Engineer: The target is a bacterial DUF4242 domain-containing protein, possibly just one domain of it, and the binder is a 66-residue minibinder.

Target sequence: MPKFIIERELPGAGALPQQELKAISQKSCDVLREMGPEVQWLESYITGDKIYCVYIAPNEGLIREHAQKGEFPINSVSRVMNVIDPTTAE

Starting binder: DDEERKRETIANIRFYIRLVAKNTAGDPEAFREAKARALRYLEYIRKNFSPEIYEGALEAVREEFD

Folding the sequences together gives this model.
């Protein structure tokens, strides 16, 4: 099943307090539950002003449709073609 | 492109502000704290992002906290 990285700009994301992160996470889970099991959220990485979300889904179109229906705007969607780490150098 | 990116960013800010306001609406102390944080958030946006993004954020805070 393909993996995608979704980029969202949210100013100040890196400074959000834990309670607000919990609320965002709960809302995301609720939206995904209502939209069906084909799009699965794995994890998100939060930087200063951006959130990078990792999803598994059959295709990019379904991710964009789910984002649209869930009112979660996305700045970009990128399919993960490969993953490397220090062991790749061995 | 640039204008679409700004609209998307403003939409993300609106989502965040609405979520925080709704999650604290049942607790007056938490709501006041959330409003105070939202005002500091506006200042961060004013300093670091375009006027259009700031105006969108300001509108969202007023809509949910005023």

Where do they meet?

Analyst: The target's site spans the strand and loop from Arg8 to Gly12, a loop and helix from Leu16 to Lys27, Asp49, and the stretch from Gly70 to Asn75. The binder's first helix supplies most contacts, helped by its second helix and the following loop. All structures and binding effects here are computed predictions rather than measurements. Each step is compared with the reference, the best design so far, and its mutations carry forward only if it ranks better.

Engineer: The first step is Phe49Tyr, in the binder's loop, where phenylalanine touches the target's Pro11 and Asp49. What happens?

Analyst: Predicted binding is essentially unchanged. Tyrosine keeps the Pro11 contact and hydrogen-bonds to target Glu9 and Asp49, but binder Thr9 loses its hydrogen bond to Glu9. The gains and losses may cancel.

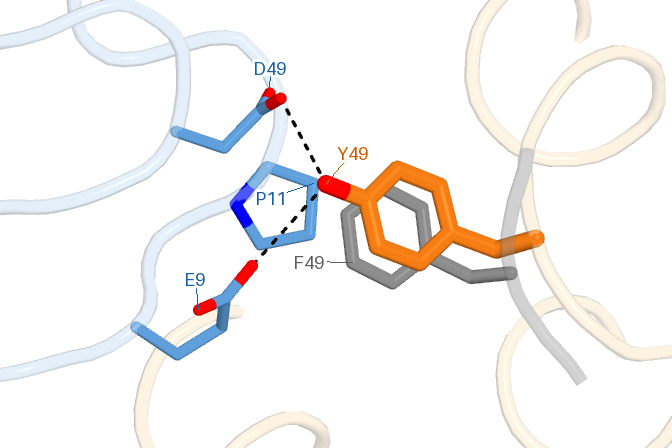
Phe49Tyr is shown with the old side chain gray, the new one orange, and target Glu9, Pro11 and Asp49 blue. These views use one predicted model apiece and draw its polar contacts as dashes; the text counts only contacts that most of the models share.

Engineer: In the first helix, Thr9 hydrogen-bonds to target Glu9 and rests against Pro11. What about Thr9His?

Analyst: It ranks far worse. The histidine cannot be placed reliably, so its contacts offer no explanation, though the ring may be too bulky here.

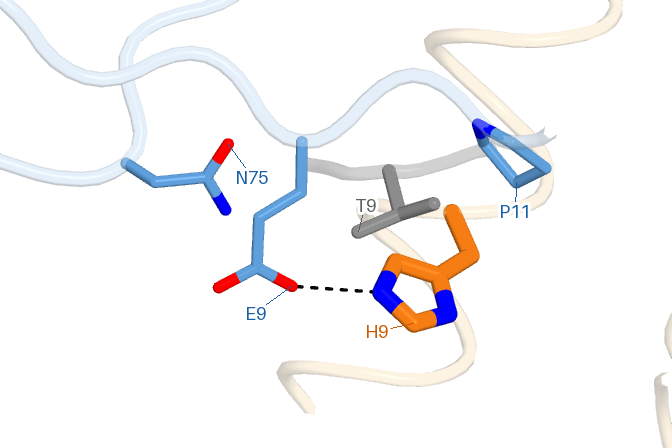
Thr9His is shown with target Glu9, Pro11 and Asn75.

Engineer: Binder Leu19 lies against Ala23, Ile24 and Lys27 of the target's helix. How does Leu19Trp fare?

Analyst: Predicted affinity is lower. Tryptophan keeps Ala23 and Ile24 but trades Lys27 for Glu20, while binder Phe15 loses target Lys27 and binder Val20 loses Glu20. The large ring probably disturbs its neighbors' fit.

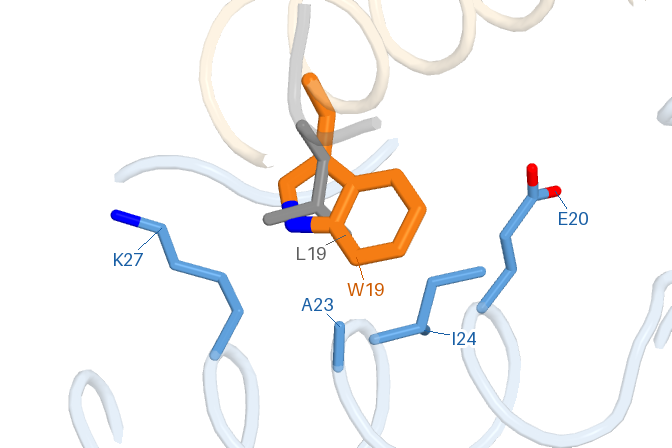
Leu19Trp appears beside target Glu20, Ala23, Ile24 and Lys27.

Engineer: Phe15Leu/Leu19Met changes that same leucine along with Phe15, which contacts target Lys27 and Phe72. What is the result?

Analyst: The pair comes out behind in the prediction. Leu15 shifts to target Glu71 and Pro73, and Met19 touches only Ile24. Thinner packing against the target's helix may be the cause, but neither mutation can be blamed alone.

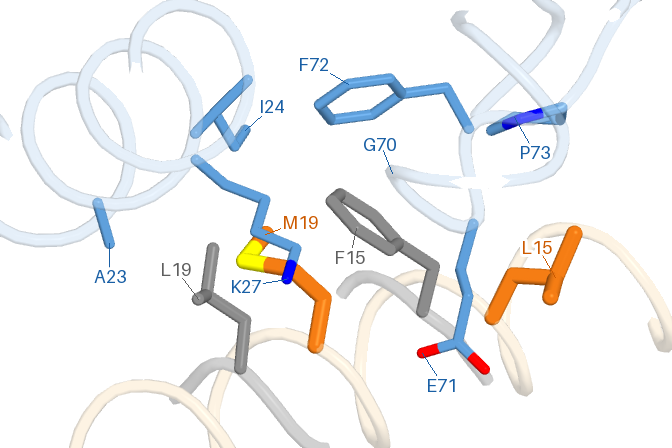
Phe15Leu/Leu19Met is shown with target Ala23, Ile24, Lys27 and Gly70 through Pro73.

Engineer: And Thr9Ile, replacing the threonine that meets target Glu9 and Pro11?

Analyst: That is predicted to be advantageous, and it becomes the reference. Isoleucine gives up the hydrogen bond but still nestles against both residues, and binder Asn12 gains packing against Glu9. It is branched near the backbone like threonine, so it plausibly adds nonpolar surface in a shape that fits where histidine does not.

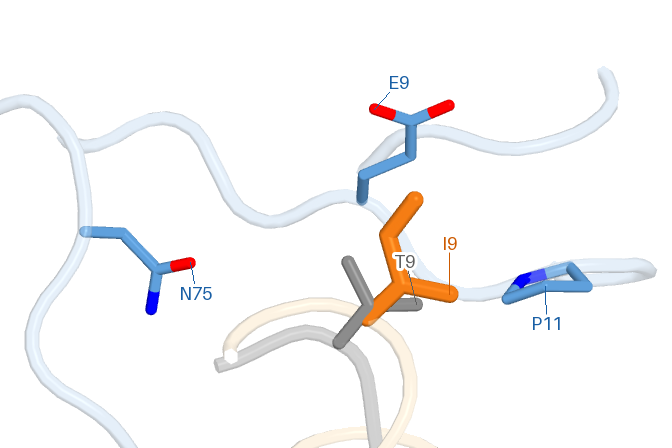
Thr9Ile appears with target Glu9, Pro11 and Asn75.

Engineer: In this reference, binder Leu19 touches target Ala23 and Ile24. What does Leu19Val do?

Analyst: Predicted binding is improved, so Val19 joins Ile9 in the reference. Valine keeps both contacts, and binder Arg18 gains a salt bridge to target Glu71. A compact side chain may let the helices settle together, consistent with the tryptophan result.

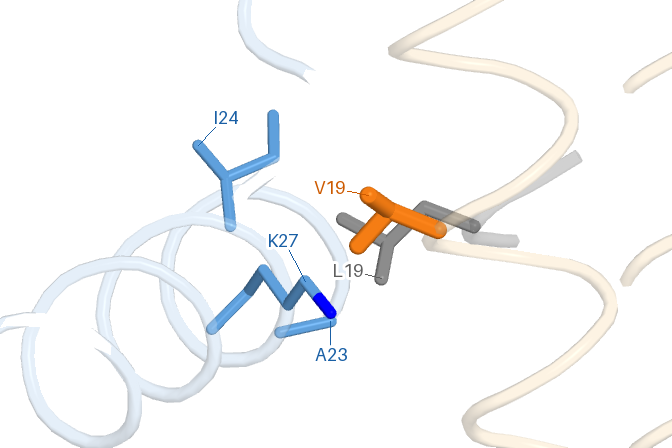
Leu19Val is shown facing target Ala23, Ile24 and Lys27.

Engineer: Next is Ile13Leu/Arg37Tyr. Ile13 touches target Pro11, while Arg37, in the second helix, contacts target Gln19 and forms a salt bridge with Glu20. How does it rank?

Analyst: Worse than the reference. Leu13 reaches target Leu10 as well as Pro11, and Tyr37 lies against Leu16, Pro17 and Glu20. However, Glu20 loses both the salt bridge and its hydrogen bond from binder Tyr16. Leaving that carboxylate without these partners may outweigh the new packing, although the mutations' effects are not separated.

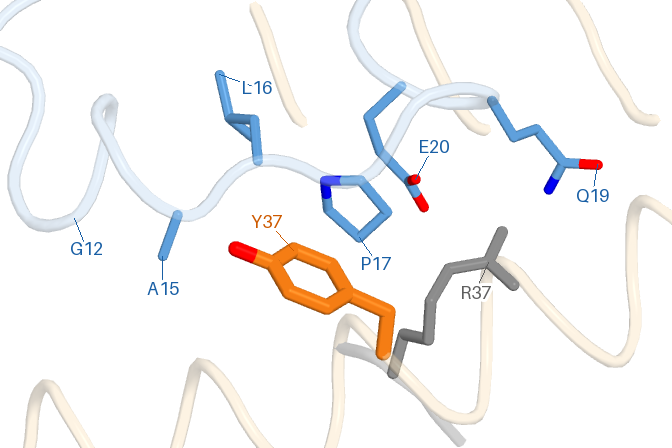
Arg37Tyr appears with target residues including Leu16, Pro17, Gln19 and Glu20.

Engineer: What about Glu8Gln/Ile45Thr? Glu8 in the first helix touches target Asn75, and Ile45 in the second touches Pro11.

Analyst: Predicted binding is reduced. Gln8 still meets Asn75, but Thr45 only grazes Pro11. Less nonpolar cover for the proline is a possible reason, though the glutamine could also contribute.

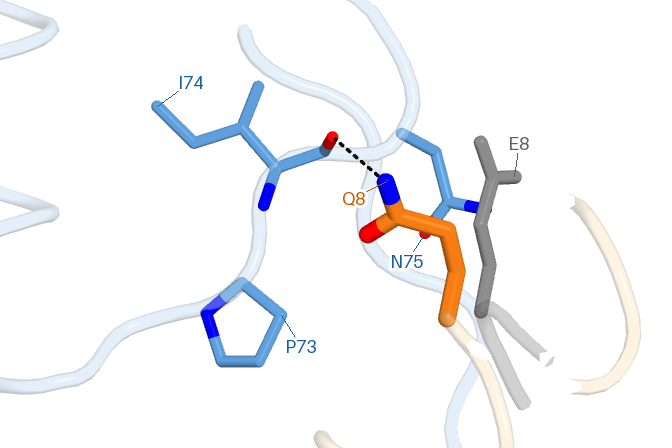
Glu8Gln is shown near target Pro73, Ile74 and Asn75.

Engineer: Binder Asn12 hydrogen-bonds to the target's Glu9 backbone and to Asn75, and sits against Pro73. What follows from Asn12Asp?

Analyst: It is predicted to be damaging. Aspartate forms a salt bridge with target Arg8 and touches Leu10 and Pro73, but those hydrogen bonds disappear. An amide can donate hydrogen bonds and a carboxylate cannot, which probably matters more here than the new charge pair.

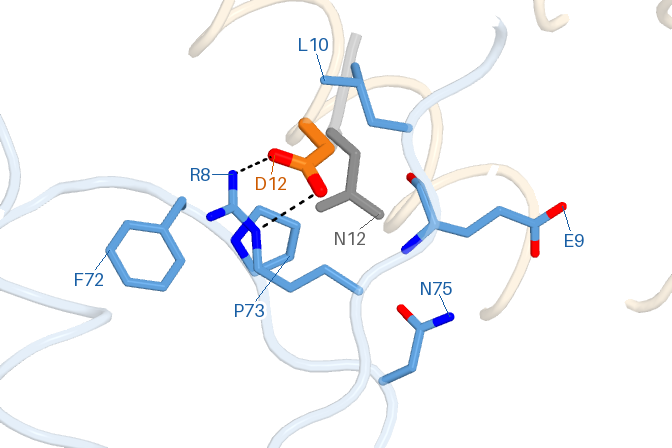
Asn12Asp appears among target Arg8, Glu9, Leu10, Phe72, Pro73 and Asn75.

Engineer: Glu8Thr/Ala11Gly changes first-helix residues that touch target Asn75 and Pro73, respectively. Where does it land?

Analyst: It comes out ahead in the prediction, and both mutations enter the reference. Thr8 contacts Pro73 and Asn75, Gly11 hardly meets the target, and binder Asn12 gains target Leu10 and Phe72 while losing its hydrogen bond to Asn75. Glycine usually costs helix stability, but the smaller residues may let Asn12 sit closer. This step alone cannot divide the credit.

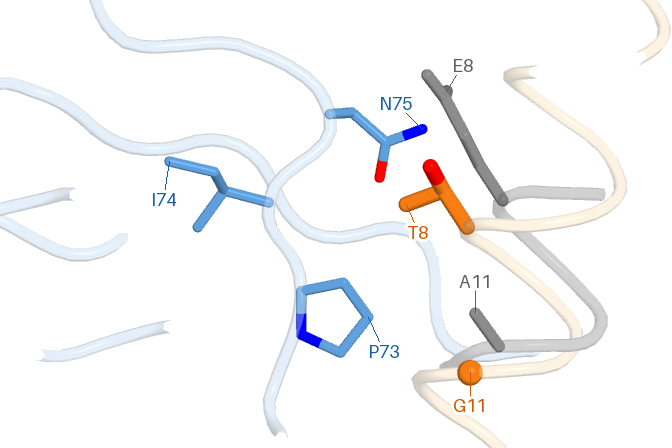
Glu8Thr/Ala11Gly is shown with target Pro73, Ile74 and Asn75.

Engineer: Binder Val19 now contacts target Ala23, Ile24 and Lys27. Does Val19Thr matter?

Analyst: It is predicted to be tolerated, with no clear gain, so valine stays. Threonine holds Ala23 and Ile24, though not Lys27. The two side chains have similar shapes, suggesting that compactness counts for more here than being wholly nonpolar.

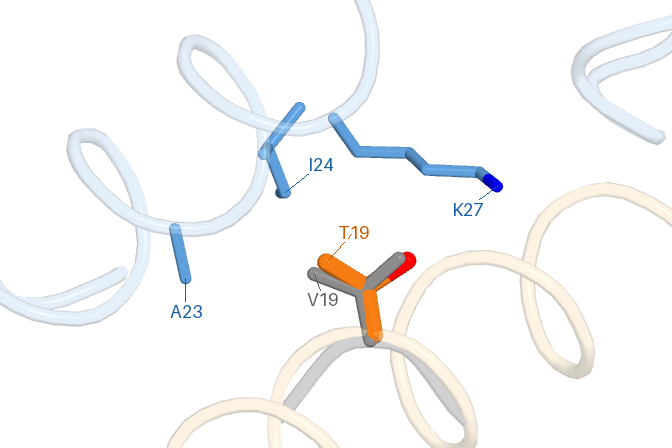
Val19Thr appears beside target Ala23, Ile24 and Lys27.

Engineer: How about Thr8Glu/Tyr16Phe? Thr8 touches target Pro73 and Asn75, while Tyr16, also in the first helix, lies against target Leu10 and Leu16 and hydrogen-bonds to Glu20.

Analyst: Predicted affinity is lower. Phe16 keeps the packing and adds target Ile24, but has no hydroxyl for Glu20. Glu8 misses Pro73, and binder Asn12 loses Leu10 and Phe72 while regaining its bond to Asn75. Either mutation could account for the drop.

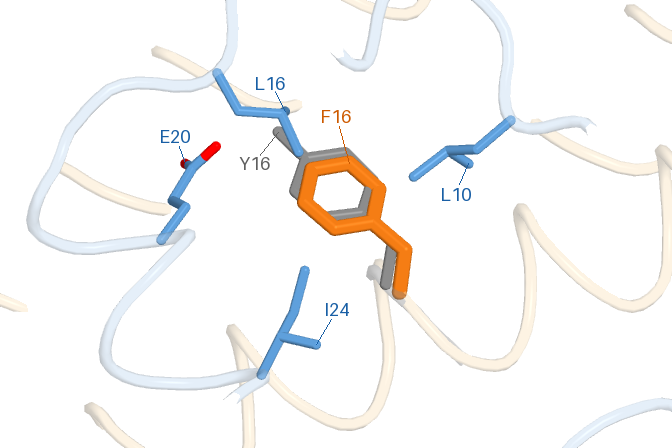
Tyr16Phe is shown with target Leu10, Leu16, Glu20 and Ile24.

Engineer: Binder Gly11 only brushes target Glu71 and Pro73. What does Gly11Ile give?

Analyst: A design that ranks worse. Isoleucine reaches Pro73, but binder Arg5 and Asn12 lose packing against target Glu9, and binder Thr8 loses Asn75. The side chain may act as a wedge, holding this part of the helix away.

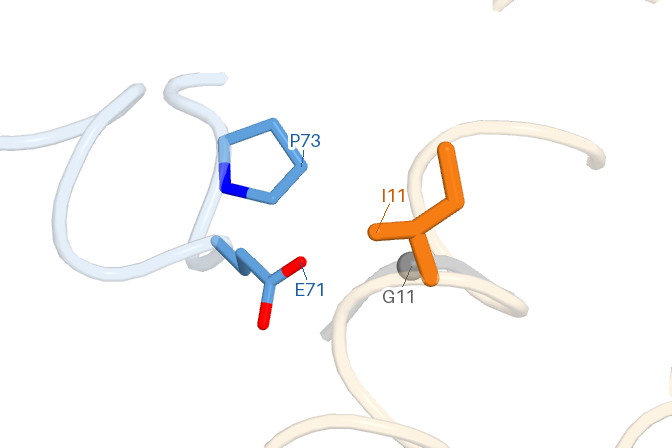
Gly11Ile appears next to target Glu71 and Pro73.

Engineer: And Thr8Leu, where threonine meets target Pro73 and Asn75?

Analyst: Predicted binding is about the same, and the reference keeps threonine. Leucine touches only Asn75, and binder Arg5 loses its packing against target Glu9. The Pro73 contact from this position therefore seems dispensable.

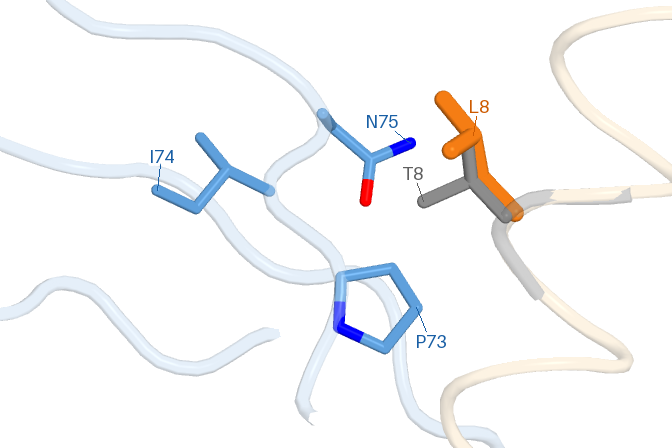
Thr8Leu is shown near target Pro73, Ile74 and Asn75.

Engineer: Back in the binder's loop, Phe49 now touches just target Pro11. What about Phe49Val?

Analyst: It comes out roughly level in the prediction, so Phe49 remains. Valine still reaches Pro11, although binder Tyr41 loses its packing there. Together with the tyrosine result, this suggests a permissive position.

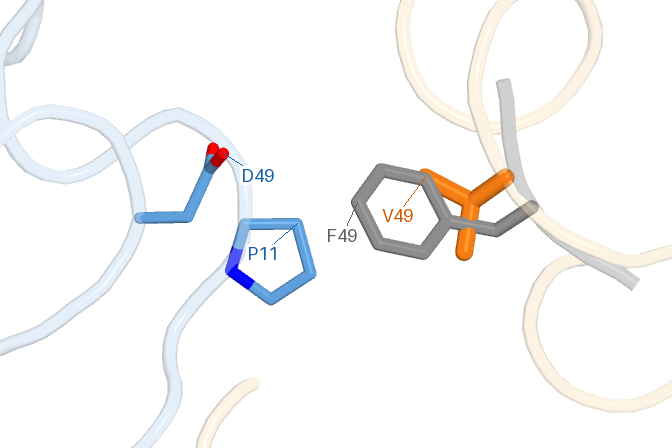
Phe49Val appears with target Pro11 and Asp49.

Engineer: Arg18, in the binder's first helix, forms a salt bridge with target Glu71. How does Arg18Pro do?

Analyst: It is predicted to be severely damaging. Proline makes no lasting contact with the target, so the salt bridge is gone. It also lacks the backbone amide hydrogen a helix relies on, so the loss may reflect a distorted helix as well as the missing charge.

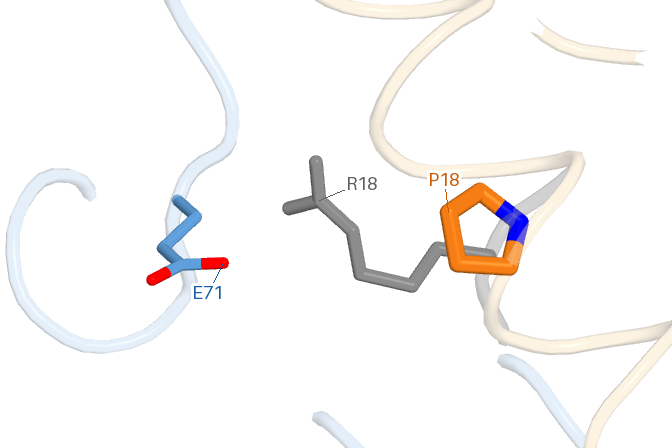
Arg18Pro is shown with target Glu71.

Engineer: What of Gly11Lys, at the glycine that skims target Glu71 and Pro73?

Analyst: Predicted binding is reduced. Lysine leans on Pro73 without forming a salt bridge to Glu71, and binder Asn12 loses packing against target Glu9 and Leu10. As with isoleucine, added bulk seems to cost the neighbors their contacts.

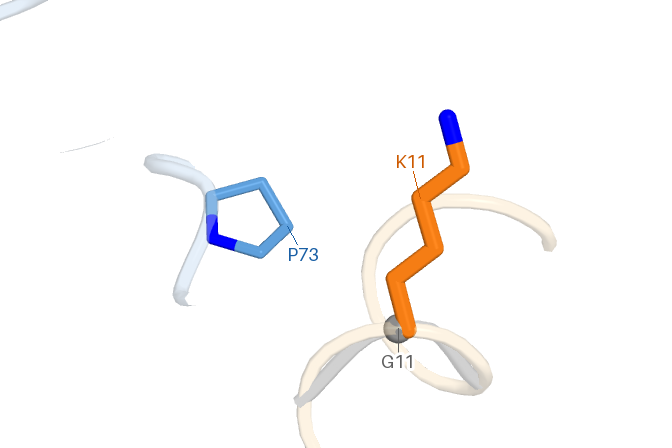
Gly11Lys appears beside target Pro73.

Engineer: Gly11Leu/Arg37Leu changes that glycine along with Arg37, which now touches target Pro17 and pairs with Glu20. What is predicted?

Analyst: It ranks worse. Leu11 meets target Pro73 while binder Thr8 and Asn12 lose contacts, and Leu37 scarcely reaches the target. Both crowding at position 11 and the missing salt bridge would fit earlier steps, but their shares are unknown.

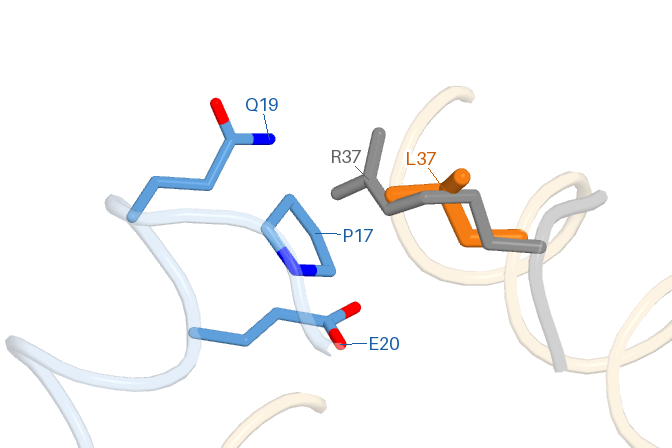
Arg37Leu is shown with target Pro17, Gln19 and Glu20.

Engineer: And Val20Ile/Tyr41Ser? Val20 in the first helix touches target Glu20, while Tyr41 in the second lies against Pro11 and hydrogen-bonds to its backbone.

Analyst: Predicted affinity is much lower. Ile20 keeps the Glu20 contact, but Ser41 has no consistent contact with the target. Serine is probably too short to replace tyrosine's ring and distant hydroxyl, though a cost from isoleucine cannot be excluded.

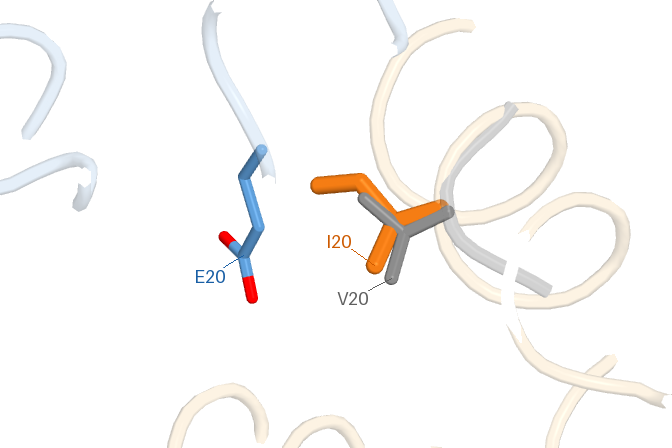
Val20Ile appears next to target Glu20.

Engineer: Which design is best overall?

Analyst: The one carrying Glu8Thr/Thr9Ile/Ala11Gly/Leu19Val. It ranks far better than the start, and its interface is predicted with confidence.

Final binder: DDEERKRTIIGNIRFYIRVVAKNTAGDPEAFREAKARALRYLEYIRKNFSPEIYEGALEAVREEFD

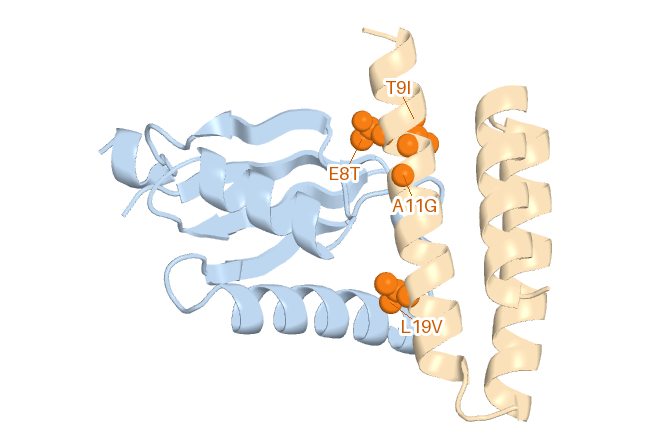
The whole final complex shows the target in pale blue, the binder in pale orange, and the side chains that differ from the start as orange spheres.

Engineer: So what does this target want from a binder?

Analyst: The predictions favor nonpolar and aromatic cover around target Pro11, supplied by binder Ile9, Ile13, Tyr41, Tyr44 and Ile45. Of these, only position 9 is changed alone, and it prefers isoleucine to threonine or histidine. They also favor an amide at binder position 12 to bond with the target's Glu9 backbone, glycine at 11 beside target Pro73, and a compact valine or threonine at 19 against the target's helix, with aromatic Phe15 alongside.

The target's acidic residues have partners in the best model: binder Tyr16 and Arg37 for Glu20, binder Arg18 for Glu71, and binder Arg5 for Glu9. Their individual worth is less certain, since the evidence comes from paired mutations, a proline substitution or contacts alone. Binder positions 8 and 49 allow some variety.

The predictions disfavor bulk at 11 and 19, histidine at 9, aspartate at 12 and proline within the first helix. They also warn against adding a local contact at the expense of the neighbors' packing and hydrogen bonds.